Researcher: The binder covers a face of the target built mostly from strands, with loops and a little helix at its edges. The target is a DUF3224 domain-containing protein from Gammaproteobacteria, and the binder is a helical minibinder of 85 residues.

Target: MQAAGQFKVSLEPVDLGMSVKSAADAGQQFARQLLSKQYEGDLVATSVGEMLSVRMASEQAAGYVAMEQVVGQLLGRQGQFVLQHFGTLHKQRNRLLLEVVPGSADGELAGLSGSMQIFIDNGQHRYEFDFYLPT

Starting binder: MEDNLSEELRKMIREMRKEARKFVREAKKEARKNGKINKKLAKKYVNKFMASKAGQRFFGAFFLTGVGPLYFQLLQELEEELLKD

Co-folded model of the target and the binder:
């Protein structure tokens, strides 16, 4: 099944749990951020989570991971699930995976699995969520 | 023909450029005689921007909305502006 819609994201940088040698002169720039999203369309939900990233400007390179808890309605089914993120960029080559953490879904979404694609279309940040429900 | 860029994306770009100009001004204040910025100082200020709270938010905002490569394009723009006379 597929759900589609738009979303907005908010971020708040917080202190890292690790030490780095020098952020100004180092080739590696780490960050940890609190994230939240507002989902609209077929998924009507809010989410909270955290993002950990590293950026290397001289290489036009970056990586990030995140976990976000999504709470709301998917095509009218009320529940929650966890969406995990894996993203990489090197030069113009990028990969982005957003997947439901297996076993994380609850409520009317129990047993949910799936993956989300994100993009810009018609002037909006949009998602397409390909999912499976056992019932 | 309508521009297919979102108003939100255009706002993000404007805000990042506005923040980046603050770092250009700081770099010029640190520059030695004649106010010129060499490559070493330019890279220092690109890294300072990236490490700042605002720079961290911009990375996340562009990457989490599927336009991560644009973040690095704007950083290249900042570096080029730092190296201008």
């Amino acid at each position: 099944m597929q759900a589609a819609g738009q979303f907005k994201v908010s971020l708040e940088p917080v202190d890292l749990g690790m030490s780095v040698k020098s952020a100004a002169d180092a080739g590696q720039q780490f960050a940890r951020q609190l994230l939240s999203k507002q989902y609209e369309g077929d998924l009507v939900a809010t989410s909270v989570g955290e993002m950990l990233s590293v950026r290397m400007a001289s290489e036009q390179a970056a990586g990030y991971v995140a976990m976000e808890q999504v709470v709301g309605q998917l095509l009218g089914r009320q529940g929650q699930f966890v969406l995990q993120h894996f993203g990489t960029l090197h030069k113009q080559r990028n990969r982005l995976l957003l997947e439901v953490v297996p076993g994380s879904a609850d409520g009317e979404l129990a047993g949910l699995s799936g993956s989300m694609q994100i993009f810009i279309d018609n002037g909006q940040h949009r998602y397409e969520f390909d999912f499976y429900l056992p019932t | 023909m309508e521009d297919n860029l979102s108003e939100e994306l255009r706002k993000m770009i404007r805000e990042m450029r506005k923040e980046a100009r603050k770092f250009v001004r700081e770099a010029k204040k640190e520059a030695r005689k004649n106010g010129k910025i060499n490559k070493k100082l330019a890279k220092k200020y690109v890294n300072k921007f990236m490490a700042s709270k605002a720079g961290q938010r911009f990375f996340g905002a562009f990457f989490l909305t599927g336009v991560g490569p644009l973040y690095f394009q704007l950083l290249q723009e900042l570096e080029e502006e730092l190296l201008k006379d």

Modeller: Every structure and outcome here is a computed prediction, not a laboratory measurement. Each trial mutates the binder and is compared with the incumbent, the best design so far.

Researcher: What does L64A do, in helix 3?

Modeller: It ranks lower. The leucine lies against the target's L11, M51 and Y64, whereas the alanine version cannot be placed with confidence. Shortening the side chain probably leaves that hydrophobic patch unfilled.

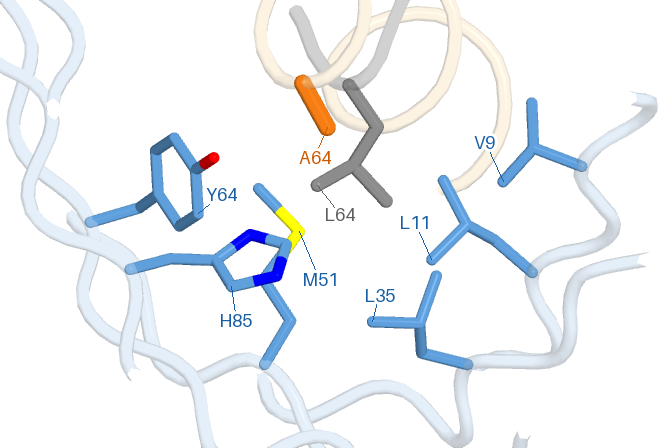
L64A near target L11, M51 and Y64, with the old side chain gray, the new one orange and target residues blue. The close-ups each come from a single predicted structure, whose polar contacts are dashed; the description keeps to bonds found in a majority of the models.

Researcher: And next door, F63L?

Modeller: The ranking holds about level, so the starting design stays. Phenylalanine spans target Y64, G87, T88 and L89; leucine keeps Y64 and turns toward M51. An aromatic ring seems dispensable here.

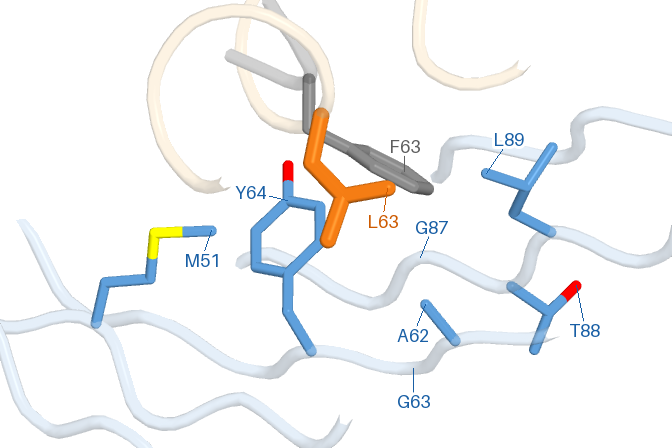
F63L with target M51, Y64 and L89.

Researcher: How about N47Y/R57V, in helices 2 and 3?

Modeller: That pair ranks higher and becomes the incumbent. Asparagine only grazes the target, while tyrosine rests against its G27, hydrogen bonds to the D25 backbone and makes a backbone bond with Q29. Binder A51 also gains a backbone bond there. Valine keeps target P13 but gives up arginine's L11 hydrogen bond and E12 salt bridge. The tyrosine's reach could explain the gain, though this trial cannot separate the mutations.

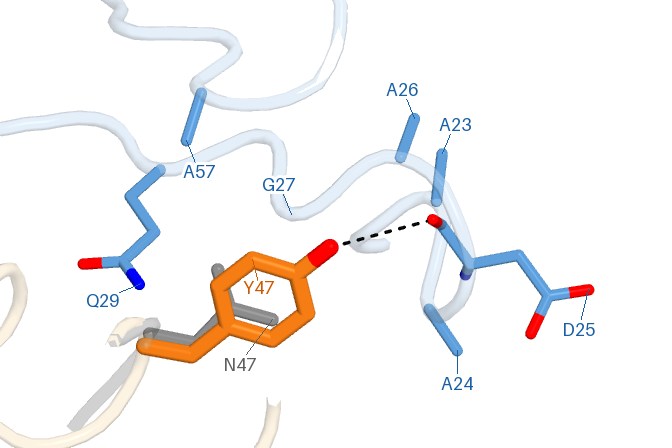
N47Y with target D25, G27 and Q29.

Researcher: What comes of D3Q/L75F?

Modeller: It ranks far lower. Position 3, in the opening loop, has no lasting contact either way, and phenylalanine in helix 4 loses leucine's faint touch on target A57. Binder T65 also leaves target F7, but the contacts hardly explain so large a drop.

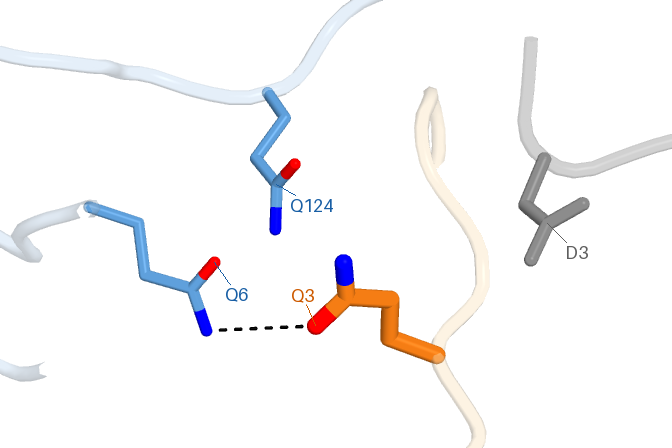
D3Q near target Q6 and Q124, with the old binder laid onto the new pose.

Researcher: And L9I/L75A?

Modeller: Lower than the incumbent. In helix 1, leucine skims target G123 and isoleucine meets I120, while alanine at 75 has no stable contact. Both pairs replacing L75 lose ground, so it may support the binder's fold, but neither isolates it.

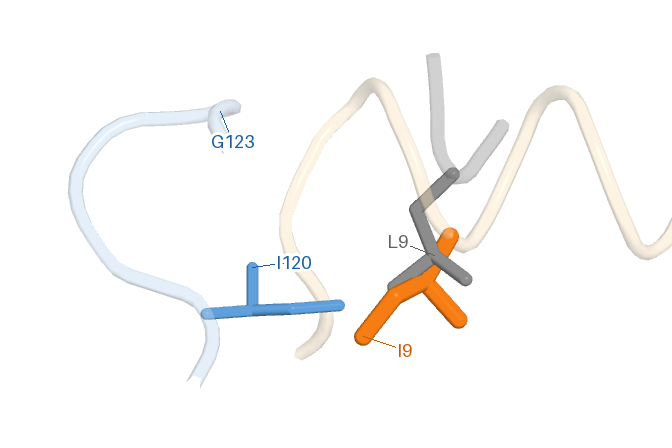
L9I with target I120 and G123.

Researcher: What about N4G/S6P, in the opening loop?

Modeller: The design ranks lower. Position 4 stays clear of the target, and proline adds target I120 to serine's contact with G123. Elsewhere, binder M50 loses target Q29 and binder F72 loses R55. Both mutations alter backbone flexibility, which might unsettle the fit.

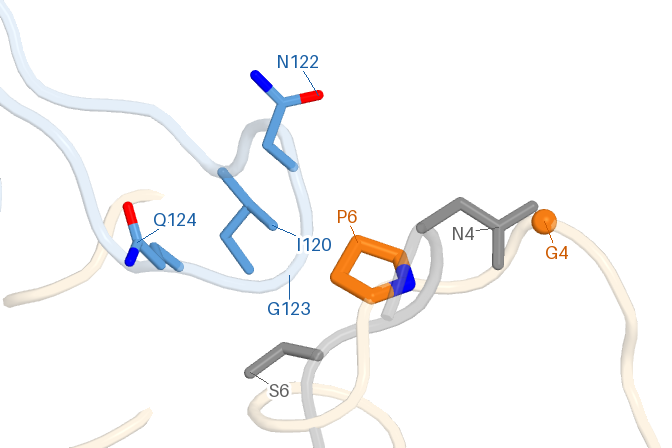
S6P and N4G near target I120 and G123.

Researcher: Where does G68W, at the start of helix 4, land?

Modeller: Far lower. Glycine just brushes target L89, and with tryptophan no reliable arrangement of the complex emerges. There is probably no room for so large a ring.

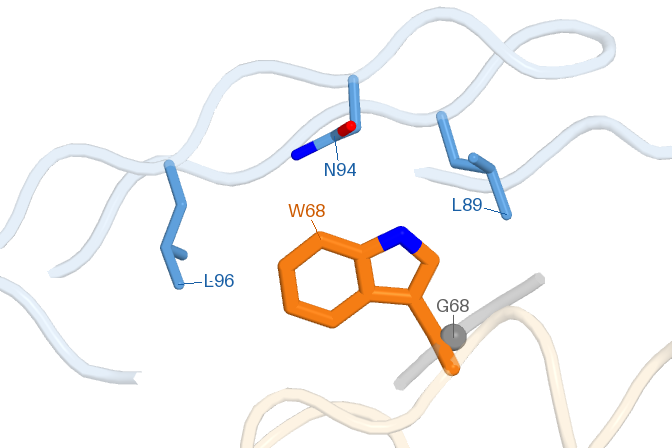
G68W with target L89, N94 and L96.

Researcher: And F72W, further along that helix?

Modeller: This ranks higher and is carried forward. Phenylalanine sits among target R55, A57, Q60, A61, A62 and L89. Tryptophan keeps Q60, A61 and L89, reaches K91 and hydrogen bonds to the Q60 backbone. Its ring NH offers a donor that phenylalanine lacks, which plausibly suits a site mixing nonpolar surface with exposed backbone.

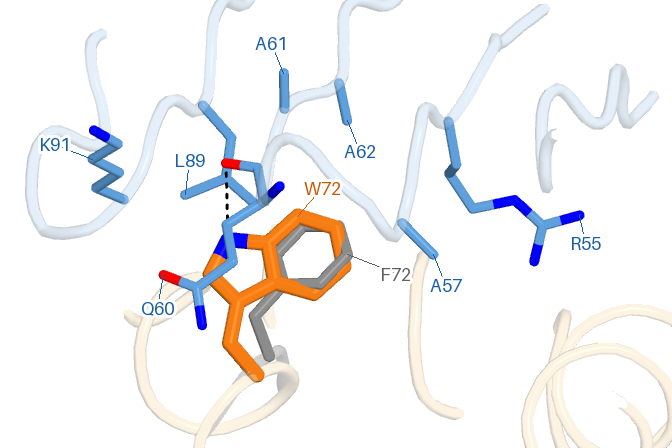
F72W with target Q60, L89 and K91.

Researcher: What happens with G66D, in the loop between helices 3 and 4?

Modeller: It ranks lower. Glycine lies lightly by target N94, L96 and I118. Aspartate meets F119 and bonds to the I120 backbone, but binder F63 loses target N94 and L96. A charge in these largely hydrophobic surroundings, or a stiffer turn, may cost more than the bond returns.

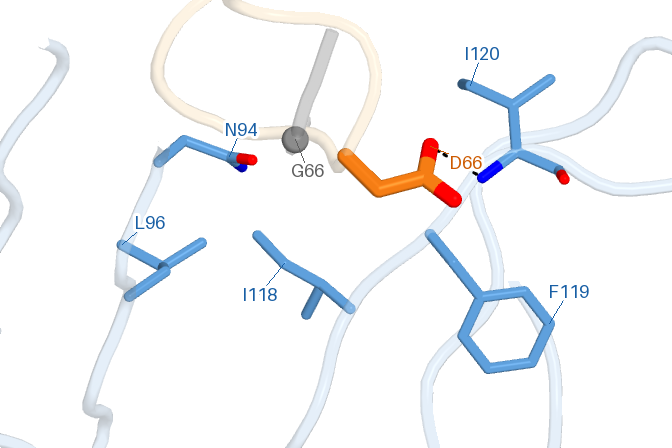
G66D with target N94, F119 and I120.

Researcher: Suppose we take F63M/W72F.

Modeller: The ranking is essentially unchanged, and the incumbent stays. Methionine keeps only target Y64 and L89 from phenylalanine's broad footprint, and position 72 loses its bond to target Q60. Since tryptophan helped on its own, methionine may be offsetting its removal.

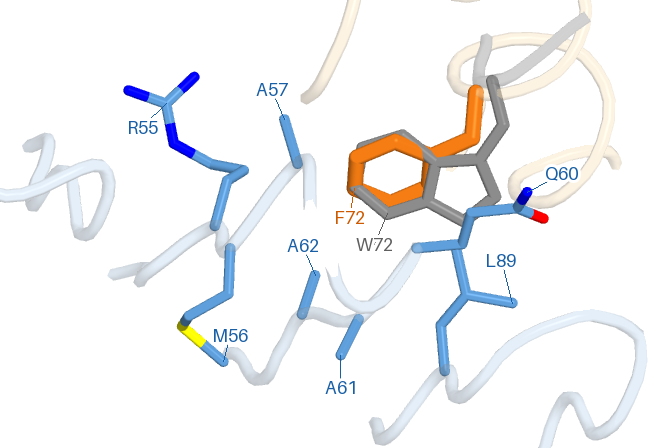
W72F with target R55, Q60 and L89.

Researcher: Does K53Y in helix 3 change anything?

Modeller: It ranks about the same and is not kept. Lysine leans on target P13; tyrosine does too, adding a hydrogen bond to E12. That bond may be worth little where water can compete for it.

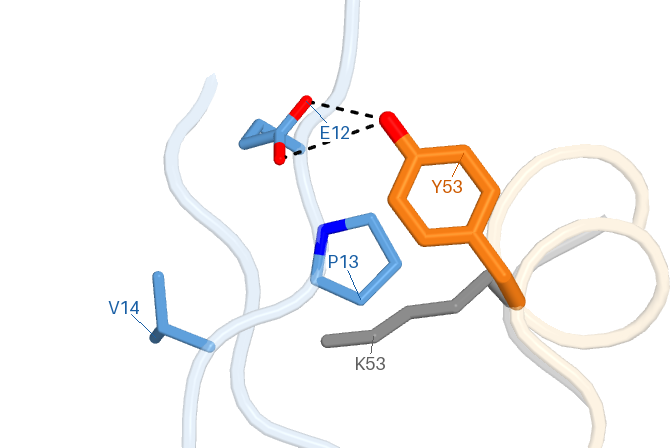
K53Y with target E12 and P13.

Researcher: How does A61L/F63M fare, both in helix 3?

Modeller: It ranks higher, giving a new incumbent. Alanine hardly reaches target L11, whereas leucine presses against V9 and L11, and binder L64 also gains V9. Methionine again settles on target Y64 and L89. Fuller cover of the hydrophobic strand is a reasonable explanation, but either mutation could contribute.

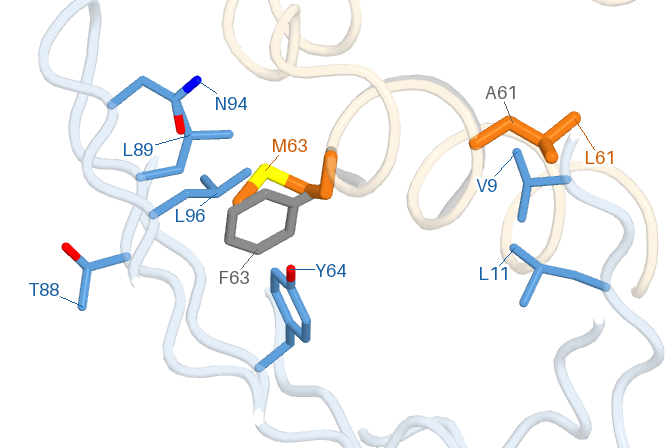
F63M and A61L with target V9, L11, Y64 and L89.

Researcher: And M63R/T65I, at the end of that helix?

Modeller: That ranks far lower. Arginine keeps target Y64, trades L89 for M51, and hydrogen bonds to N94 and the T88 and R95 backbones. Isoleucine adds target I120 to threonine's F7 and H125. I suspect the cost of burying a charge where nonpolar residues have been tolerated, though the isoleucine may share the blame.

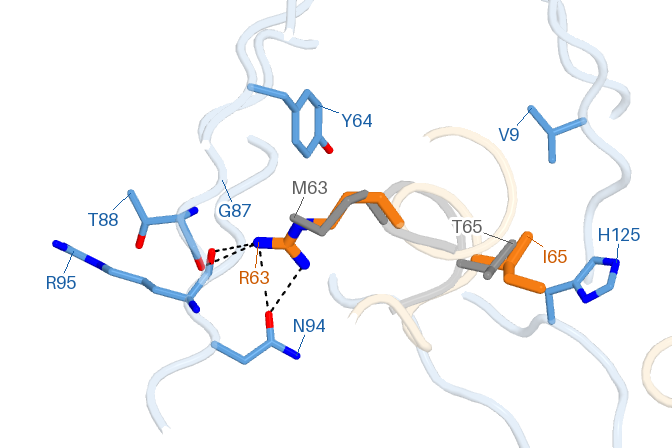
M63R and T65I with target Y64, T88, N94 and H125.

Researcher: What if V57R restores the original arginine?

Modeller: The two rank about equally, so valine stays. Both touch target P13, and arginine regains L11 and its backbone hydrogen bond. This suggests N47Y drove the earlier pair's gain, although the binder has changed since.

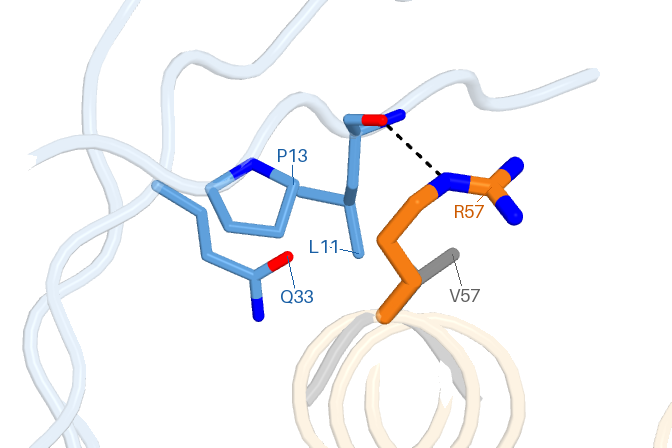
V57R with target L11 and P13.

Researcher: What is the result for E8H/L64Q?

Modeller: A lower ranking. In helix 1, histidine touches target H125 just as glutamate does. Glutamine keeps target V9 and hydrogen bonds to K37 and Y64, but gives up leucine's nonpolar contact with L11, M51 and Y64. Together with L64A, this points to a need for hydrophobic bulk, though E8H is not tested alone.

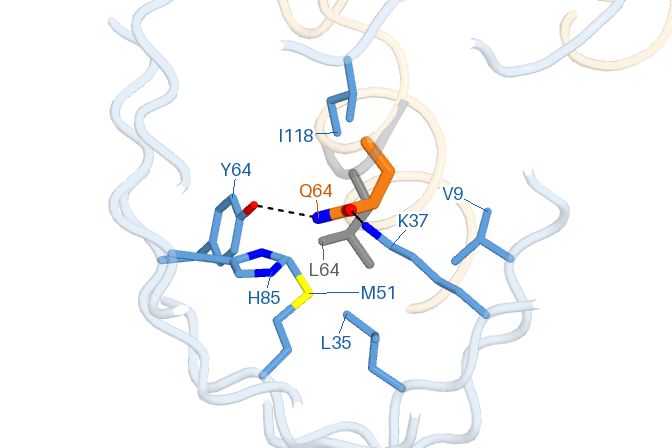
L64Q with target V9, K37, M51 and Y64.

Researcher: And R21K, in helix 1?

Modeller: No real movement in rank, so it is not adopted. Neither side chain engages the target, and the positive charge is conserved.

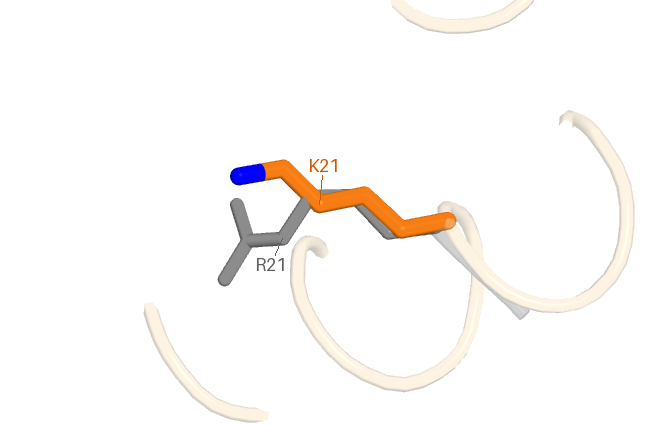
R21K, with no target residue close enough to draw.

Researcher: How about Q56L/P69H, in helices 3 and 4?

Modeller: The pair ranks lower. Leucine preserves glutamine's contacts with target P13 and A31 and its backbone bond to Q33. Histidine hydrogen bonds to target N94 but loses proline's contact with L89, and binder G66 loses its own bond to N94. Proline may help shape this turn, but the mutations are not separated.

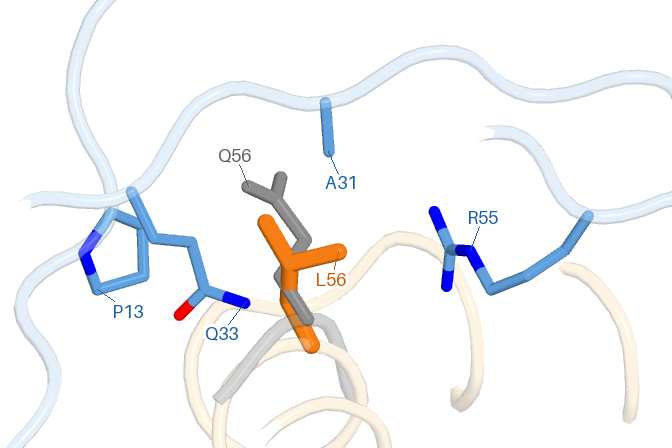
Q56L with target P13, A31 and Q33.

Researcher: And K53Y/G60W, in helix 3?

Modeller: It ranks far lower. Tyrosine keeps lysine's contact with target P13. Glycine sits lightly over target L11, Q33 and M51, while tryptophan pushes in among Q33, M51, S53 and Y64, and binder Y47 and A51 lose their backbone bonds to target Q29. K53Y alone was neutral earlier, so the likely cause is tryptophan prying the binder out of position.

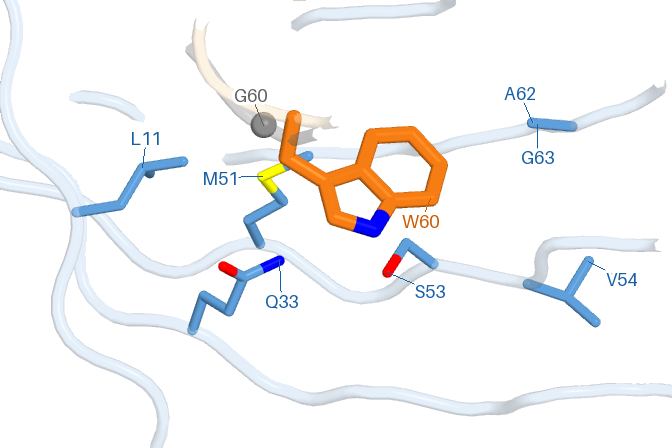
G60W with target Q33, M51 and S53.

Researcher: Which design is best overall?

Modeller: The one carrying N47Y/R57V/A61L/F63M/F72W. It ranks far higher than the start, and its interface is predicted with confidence.

Final binder: MEDNLSEELRKMIREMRKEARKFVREAKKEARKNGKINKKLAKKYVYKFMASKAGQVFFGLFMLTGVGPLYWQLLQELEEELLKD

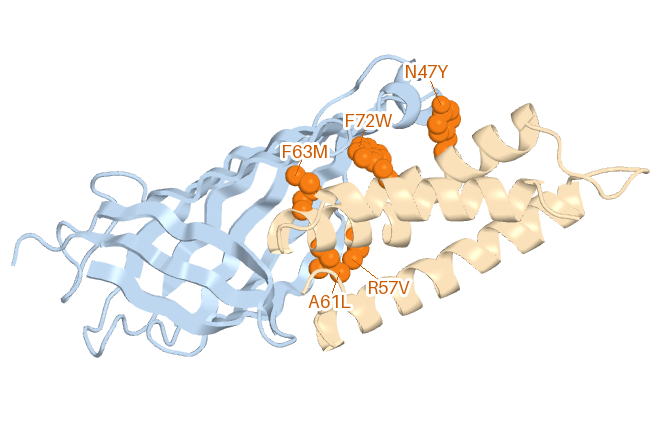
The final complex, target pale blue and binder pale orange, with side chains that differ from the start as orange spheres.

Researcher: So what does this target want from a binder?

Modeller: The predictions favor a hydrophobic centre on helix 3. Binder L64 covers target V9, L11, M51 and Y64, with L61 alongside and an uncharged, nonpolar side chain such as methionine at 63, against target Y64 and L89. Binder F59 lies over target M51, S53 and R55, but is never varied. On the flanks, they favor aromatics that can hydrogen bond to backbone: tryptophan at 72 by target Q60 and, less directly shown, tyrosine at 47 by the target loop around G27. Binder positions 21, 53 and 57 tolerate the substitutions tried.

They argue against shrinking L64 or making it polar, against bulky rings at binder G68 and probably G60, and against charge at 66 and probably 63. Extra hydrogen bonds alone are a poor guide, since several designs gain them and still rank lower.